The target is a MerR family transcriptional regulator from Actinomycetes.

Target sequence: MRIGELSRRTGVPVPTIKYYIREGLLPAGQLTSPNQASYDEAHERRLRLIRALLDVGGLKVAAIAEVLTAVDKPGTSVHKVLGVATELIVPTYADVEPDAALDAARKEVRDLIARRGWLTDDDSPAGEALAMALAALNRAGHGAFAEVLDAYADAAEQIARADLAYVARLAGLDDLVESAVVGTVLGDSLIASLRRLAQADGSARVYENDEAGADDVAGADDETPGDKARADGKSRGGLKARAGRGTSANDKTPG

Starting minibinder sequence: SLSPEEMSSVRLIASILTFLLAQLRVYLKKLEDEGASEEEIEETRDFIEETKKIIKILGFIIRSN

Folding the sequences together gives this model.
Amino acid sequence: MRIGELSRRTGVPVPTIKYYIREGLLPAGQLTSPNQASYDEAHERRLRLIRALLDVGGLKVAAIAEVLTAVDKPGTSVHKVLGVATELIVPTYADVEPDAALDAARKEVRDLIARRGWLTDDDSPAGEALAMALAALNRAGHGAFAEVLDAYADAAEQIARADLAYVARLAGLDDLVESAVVGTVLGDSLIASLRRLAQADGSARVYENDEAGADDVAGADDETPGDKARADGKSRGGLKARAGRGTSANDKTPG
Amino acid sequence: SLSPEEMSSVRLIASILTFLLAQLRVYLKKLEDEGASEEEIEETRDFIEETKKIIKILGFIIRSN
Repeated sequence: MRIGELSRRTGVPVPTIKYYIREGLLPAGQLTSPNQASYDEAHERRLRLIRALLDVGGLKVAAIAEVLTAVDKPGTSVHKVLGVATELIVPTYADVEPDAALDAARKEVRDLIARRGWLTDDDSPAGEALAMALAALNRAGHGAFAEVLDAYADAAEQIARADLAYVARLAGLDDLVESAVVGTVLGDSLIASLRRLAQADGSARVYENDEAGADDVAGADDETPGDKARADGKSRGGLKARAGRGTSANDKTPG
Repeated sequence: SLSPEEMSSVRLIASILTFLLAQLRVYLKKLEDEGASEEEIEETRDFIEETKKIIKILGFIIRSN
């Protein structure tokens, strides 16, 4: 297909597609003449993946280029991901400076892993990332935030069970690499968005409970539930229909 | 030491490999339960061990920065 059709199928503007080719995110089309290139279904799929990683995952172009190197070639994609990761291994000559807050946080992570019975290394990248977040909380005077760790671990276990149940449906090794990329980048964004929605819902319920409590100061009349739902705006329906569909009678909190 | 951008890439790849390791373990269990060829099972075991090794090295790089 020509670049114009690729653009229409994916909803990505032609200038943006050309930008991705220039930055190495998308392979160049196969030349069919000196001034025309052909694109295929692999280009379309790659472009959809690039858009997902940028728009939903919030990744920078350079980071996406590294990720996509792992999925670029037909064959065993696991070897390609391991090859890319090996190329990122750079000898470091970092001085190991004492950091009491980080050392204390590493102990908290070890203790968490032990009491949860998790079969994982405490010095893993994920364990270190957690320790760094805890250390940052402690330095900012928010060390008490660590009291949520077991509740967060419970939620994380539920998420991990769902992830592994989905992955069990995958057919072969090549599917695992794309799934790992998609599941890590977009899965993290999905969870962050769900957390914000749940926070918004939870805070709205607290606000409405405070309002309902104030409204109910005199209340022994036992029927307050509908007062917050404002669902009656349909007085205008102009219904010629004999359906007469009232709807929700109570207009308590919309919740 | 690594730049912030380079370290961000190291952390991203480490996260992807961590999930890949979990997927490889689930896939190995599936192959064993379904009686897949010894060749497929050994290939998957080799990927698990190599993935674990690389994750360990990336963890060292992250801790040392």

All structures and binding outcomes described here were predicted by computation rather than measured.

## Variant 1: position 19

The first binder mutation was F to Y at position 19, in helix 1, where the phenylalanine lay against target D163, V167, A180 and G183. The variant ranked about the same as the start and was not kept. Tyrosine met the same residues, suggesting that its hydroxyl was tolerated but added nothing useful.

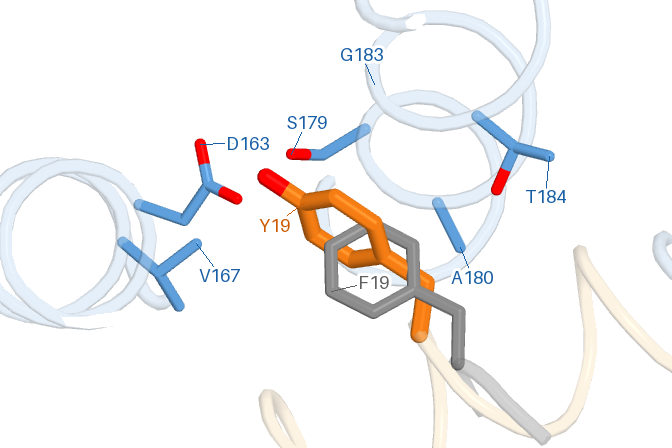
F to Y at binder position 19, with the old side chain gray, the new one orange, and target D163, V167, S179, A180, G183 and T184 blue. Here and below, any dashes link polar atoms that lie close in one sampled model; the text follows the consensus of the predictions, so the two can differ.

## Variant 2: position 30

K to Y at position 30 replaced a helix 1 lysine that hydrogen-bonded to the backbone of target L170. Predicted binding was essentially unchanged, so the lysine stayed. Y30 found no lasting partner on the target, which suggests the hydrogen bond had contributed little.

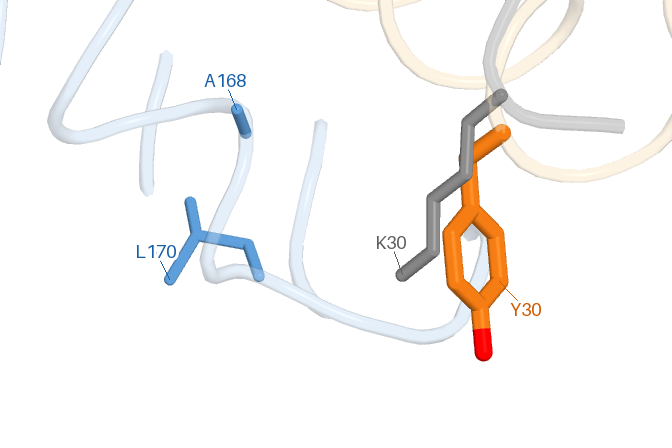
K to Y at binder position 30, beside target A168 and L170.

## Variant 3: positions 15 and 60

This variant combined S to N at position 15 with F to K at position 60. Binder S15 had only grazed target T184, and F60, in helix 2, had no consistent contact. The calculation showed no clear preference, and the start remained the best design so far. N15 still grazed T184 and the new lysine brushed target Y93, so both positions appeared peripheral in this design.

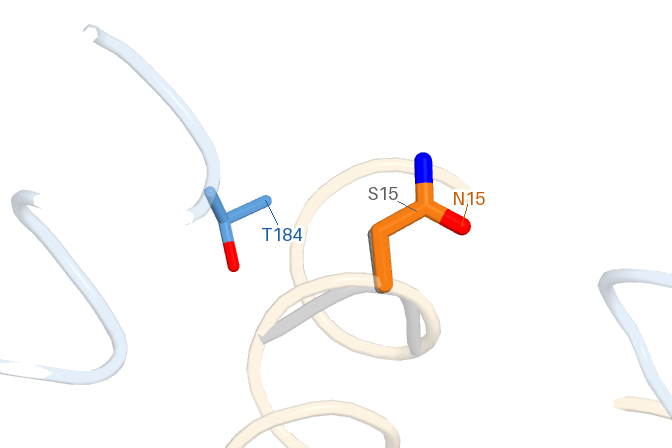
S to N at binder position 15, near target T184.

## Variant 4: position 23

Q to A at position 23 shortened a helix 1 side chain that touched target V167, L176, S179 and A180, with hydrogen bonds to S179 and the L176 backbone. The mutation was predicted to boost binding and was carried forward.

A23 retained only the contacts with V167 and L176, and binder L2 lost target V90. The contacts alone do not explain the gain. Possibly glutamine crowded this largely nonpolar patch, or its hydrogen bonds failed to repay the cost of stripping water from its amide.

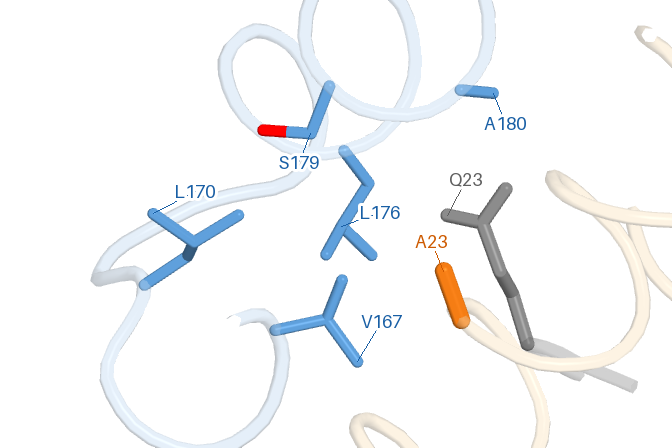
Q to A at binder position 23, facing target V167, L170, L176, S179 and A180.

## Variant 5: position 59

Next came G to F at position 59, in helix 2, where glycine had scarcely reached target D123 and P125. This was a better predicted binder and became the best design so far.

Binder F59 lay across target D123, S124, P125 and E128. Elsewhere, binder L12 gained contact with target V67, while binder R63 stopped resting against D123. The ring probably covered surface that glycine had left open, and aromatic rings often stack well against proline. Replacing glycine may also have steadied the helix.

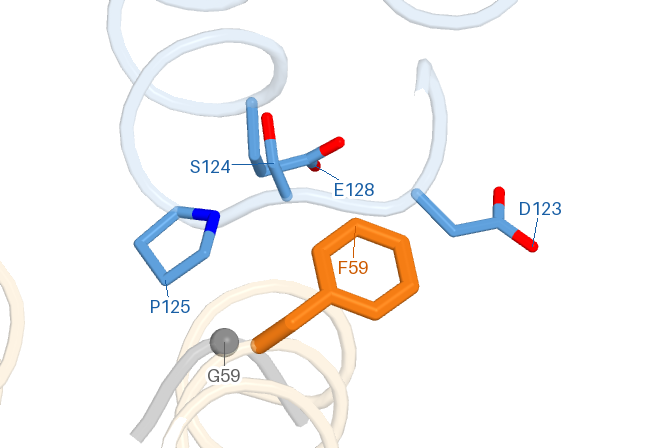
G to F at binder position 59, with target D123, S124, P125 and E128.

## Variant 6: positions 19 and 60

F to Y at position 19 was now paired with F to K at position 60. Binder F19 still sat against target D163, V167, A180 and G183, while F60 lacked a regular partner. The pair was disfavored by the calculation and dropped.

Y19 added target S179 to its neighbours, and the lysine again brushed target Y93. Contacts also shifted elsewhere: binder I13 gained target A85 and L88, for example, while binder F47 lost target P74. Both mutations had appeared in neutral variants, so the cost may have come from their combination or from the altered background.

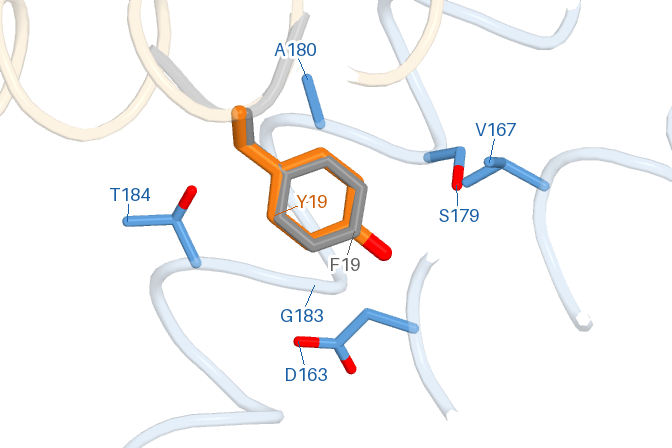
F to Y at binder position 19, among target D163, V167, S179, A180, G183 and T184.

## Variant 7: positions 12 and 59

The mutations were L to Y at position 12 and F to Q at position 59. The leucine had touched target L59 and V67, and the phenylalanine had covered target D123, S124, P125 and E128. The variant was expected to be a much weaker binder, and neither change was kept.

Y12 held target L59 but traded V67 for V185. Q59 kept the ring's neighbours and added a hydrogen bond to D123. Tyrosine may have fitted poorly among the aliphatic side chains, or glutamine may have been a poor substitute for a ring on P125, but the two effects could not be separated.

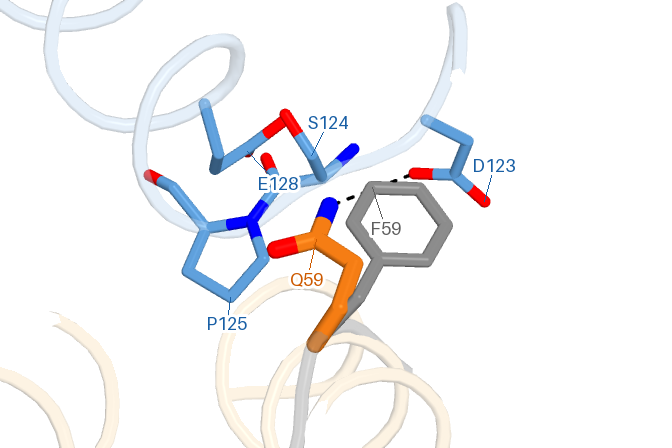
F to Q at binder position 59, alongside target D123, S124, P125 and E128.

## Variant 8: positions 19 and 63

F to K at position 19 came with R to Y at position 63. Binder F19 had occupied the patch formed by target D163, V167, A180 and G183, and binder R63 had touched target E128 and the similarly charged R106. This variant ranked far worse than the best design so far and was discarded.

The prediction could not place the binder reliably, leaving no new contacts to interpret. Burying a charge on a mostly nonpolar patch is a plausible cause, even with D163 nearby, although losing the arginine may also have mattered.

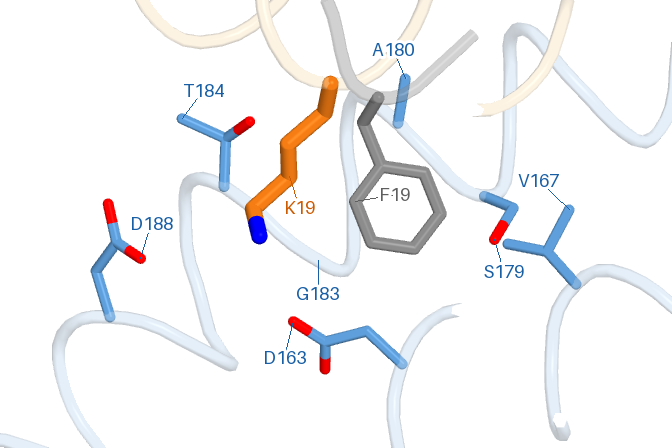
F to K at binder position 19, with target D163, V167, S179, A180, G183, T184 and D188.

## Variant 9: positions 9 and 11

Helix 1 received S to L at position 9 and R to F at position 11. The serine had made only glancing contact with target E66, as had the arginine with target M132. The calculation favored the pair, and both were carried forward.

L9 settled against target A63 and E66, and F11 against target A129 and M132. Binder I13 also gained target A70, while binder R63 lost its packing against target E128. The nonpolar side chains probably enlarged the buried surface, though neither was tested alone.

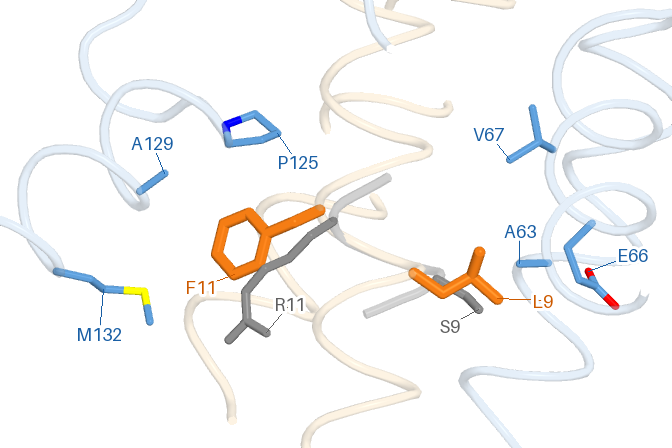
S to L at binder position 9 and R to F at position 11, with target A63, E66, V67, P125, A129 and M132.

## Variant 10: positions 54 and 58

In helix 2, I to G at position 54 accompanied L to R at position 58. The isoleucine had rested on target V78, and the leucine had just reached target V81. Together they were predicted to boost binding, giving a new best design so far.

G54 lightly touched target P74 and G75, and R58 hydrogen-bonded to the P74 backbone. Binder E50 formed a backbone-to-backbone hydrogen bond with G75, and binder L17 gained target V71 and P74, although binder L2, L12 and L20 lost contacts. Glycine may have let this target loop approach while arginine secured it, an inference that applies only to the pair.

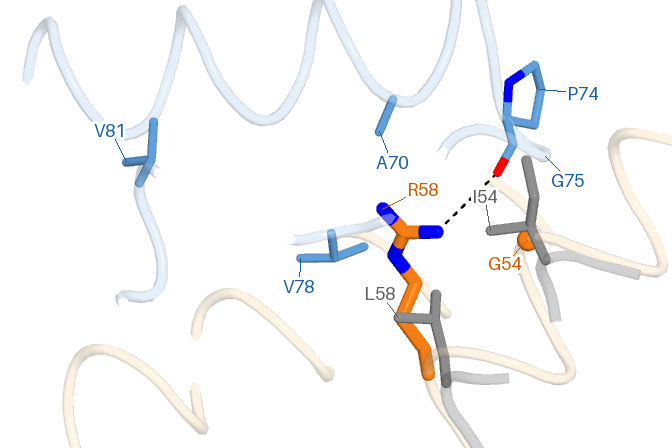
I to G at binder position 54 and L to R at position 58, near target A70, P74, G75, V78 and V81.

## Variant 11: position 5

E to R at position 5 reversed the charge of a helix 1 residue that formed a salt bridge with target K60. The ranking hardly moved, and glutamate was retained. R5 put a positive charge near K60, and binder S64 lost target P91. The salt bridge was probably worth little, as is common when water screens charges.

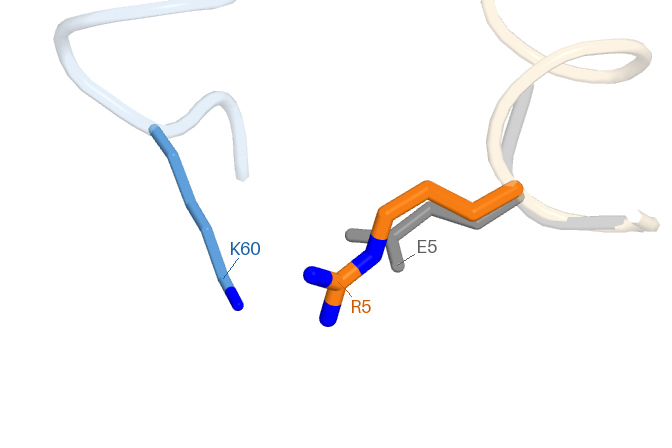
E to R at binder position 5, next to target K60.

## Variant 12: positions 17 and 62

This variant carried L to Y at position 17 and I to R at position 62. Binder L17 had nestled against target V71 and P74, and binder I62 against target P125 and E128. The pair was predicted to diminish binding greatly and was rejected.

Y17 touched target A70 and P74 and hydrogen-bonded to the A70 backbone, but left V71. R62 made no sustained contact, and nearby binder F59 lost target D123 and S124. Loosened packing around P125 may explain the drop, though the bulkier tyrosine could share the blame.

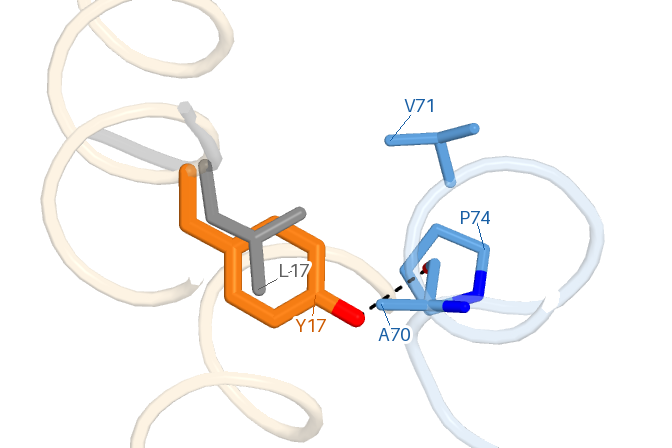
L to Y at binder position 17, with target A70, V71 and P74.

## Variant 13: positions 13 and 54

I to F at position 13 was combined with G to I at position 54. Binder I13 had contacted target E66, V67 and A70, while G54 had skimmed target P74 and G75. The result was a poorer predicted binder and was set aside.

The binder shifted on the target. F13 kept E66 and V67 but exchanged A70 for target V84, A85 and L88, while I54 met target L82 and A85. Binder L17 lost target V71 and P74. Extra bulk at either position may have displaced the binder from the P74 loop.

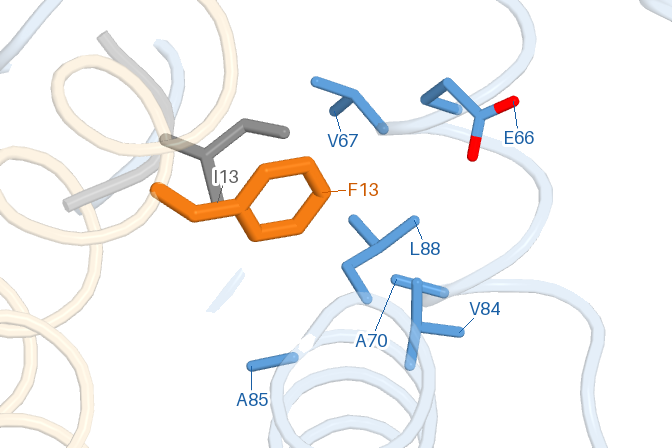
I to F at binder position 13, among target E66, V67, A70, V84, A85 and L88.

## Variant 14: positions 27 and 61

Here the mutations were Y to E at position 27 and I to F at position 61. The tyrosine had spanned target A171, G172, L173 and L176, and the isoleucine had touched target V78. The variant ranked worse, so neither mutation was adopted.

E27 reached only L176, and F61 met target T86 in place of V78. Binder I62 and S64 lost target E128 and P91, respectively. A charged glutamate probably covered the nonpolar patch less well than a ring, but the disturbance in helix 2 could also have counted.

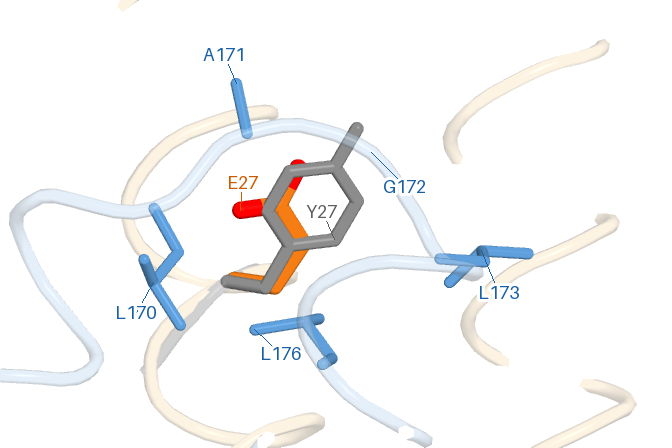
Y to E at binder position 27, beside target L170, A171, G172, L173 and L176.

## Variant 15: positions 6 and 60

E to W at position 6 was tried with F to Y at position 60. Binder E6 had faint contact with target V81 and L82, and binder F60 by now leaned on target I89. Binding was expected to be about the same, and the best design so far stood.

W6 reached target E66 and L82, and Y60 moved to target Y93. Meanwhile, binder E5 lost its salt bridge with target K60, and binder S64 left target P91. These gains and losses may have been minor or may have cancelled.

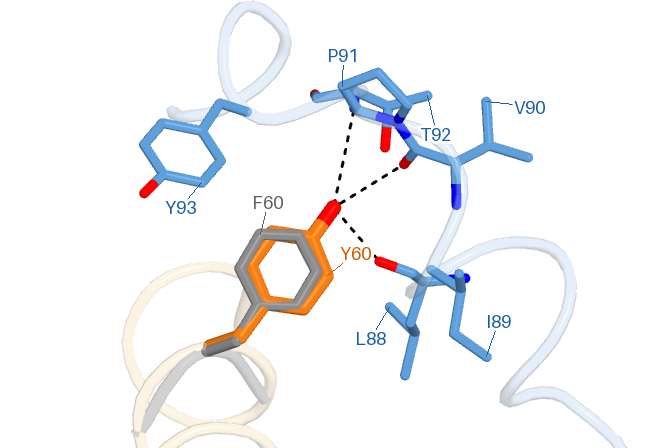
F to Y at binder position 60, with target L88, I89, V90, P91, T92 and Y93.

## The final design

Variant 10 was the best overall, ranking far better than the start, with a confidently predicted interface. It differed from the start in carrying L9, F11, A23, G54, R58 and F59.

Final sequence: SLSPEEMSLVFLIASILTFLLAALRVYLKKLEDEGASEEEIEETRDFIEETKKGIKIRFFIIRSN

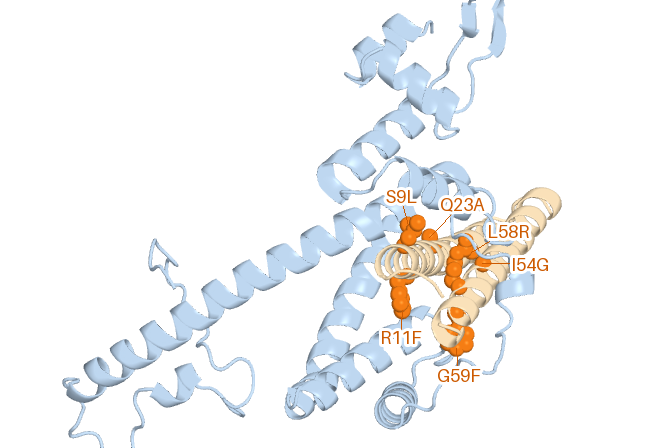
The whole final complex, with the target pale blue, the binder pale orange, and side chains that differ from the start as orange spheres.

## What this target wants

The predictions favored a largely nonpolar face on binder helix 1. Binder L9, L12, I13 and L17 covered the target from L59 to P74, and binder F11 met target A129 and M132. Binder I16, F19, L20, A23, V26 and Y27 lined the target region from D163 to T184, although I16, L20 and V26 were never varied. Small alanine was preferred to glutamine at position 23, and the results were consistent with keeping aromatic rings at 19 and 27.

On helix 2, the calculation favored phenylalanine at position 59, sitting with binder I62 over target P125. It also favored glycine at 54 together with arginine at 58, beside the target's P74 loop.

The changes to avoid, each seen only in a disfavored pair, were charges at binder positions 19, 27 or 62, aromatic bulk at 12, 13, 17 or 61, glutamine at 59, and a return to isoleucine at 54. The polar contacts at positions 5 and 30 appeared dispensable. Overall, the predictions favored well-fitted nonpolar side chains more consistently than extra hydrogen bonds or salt bridges.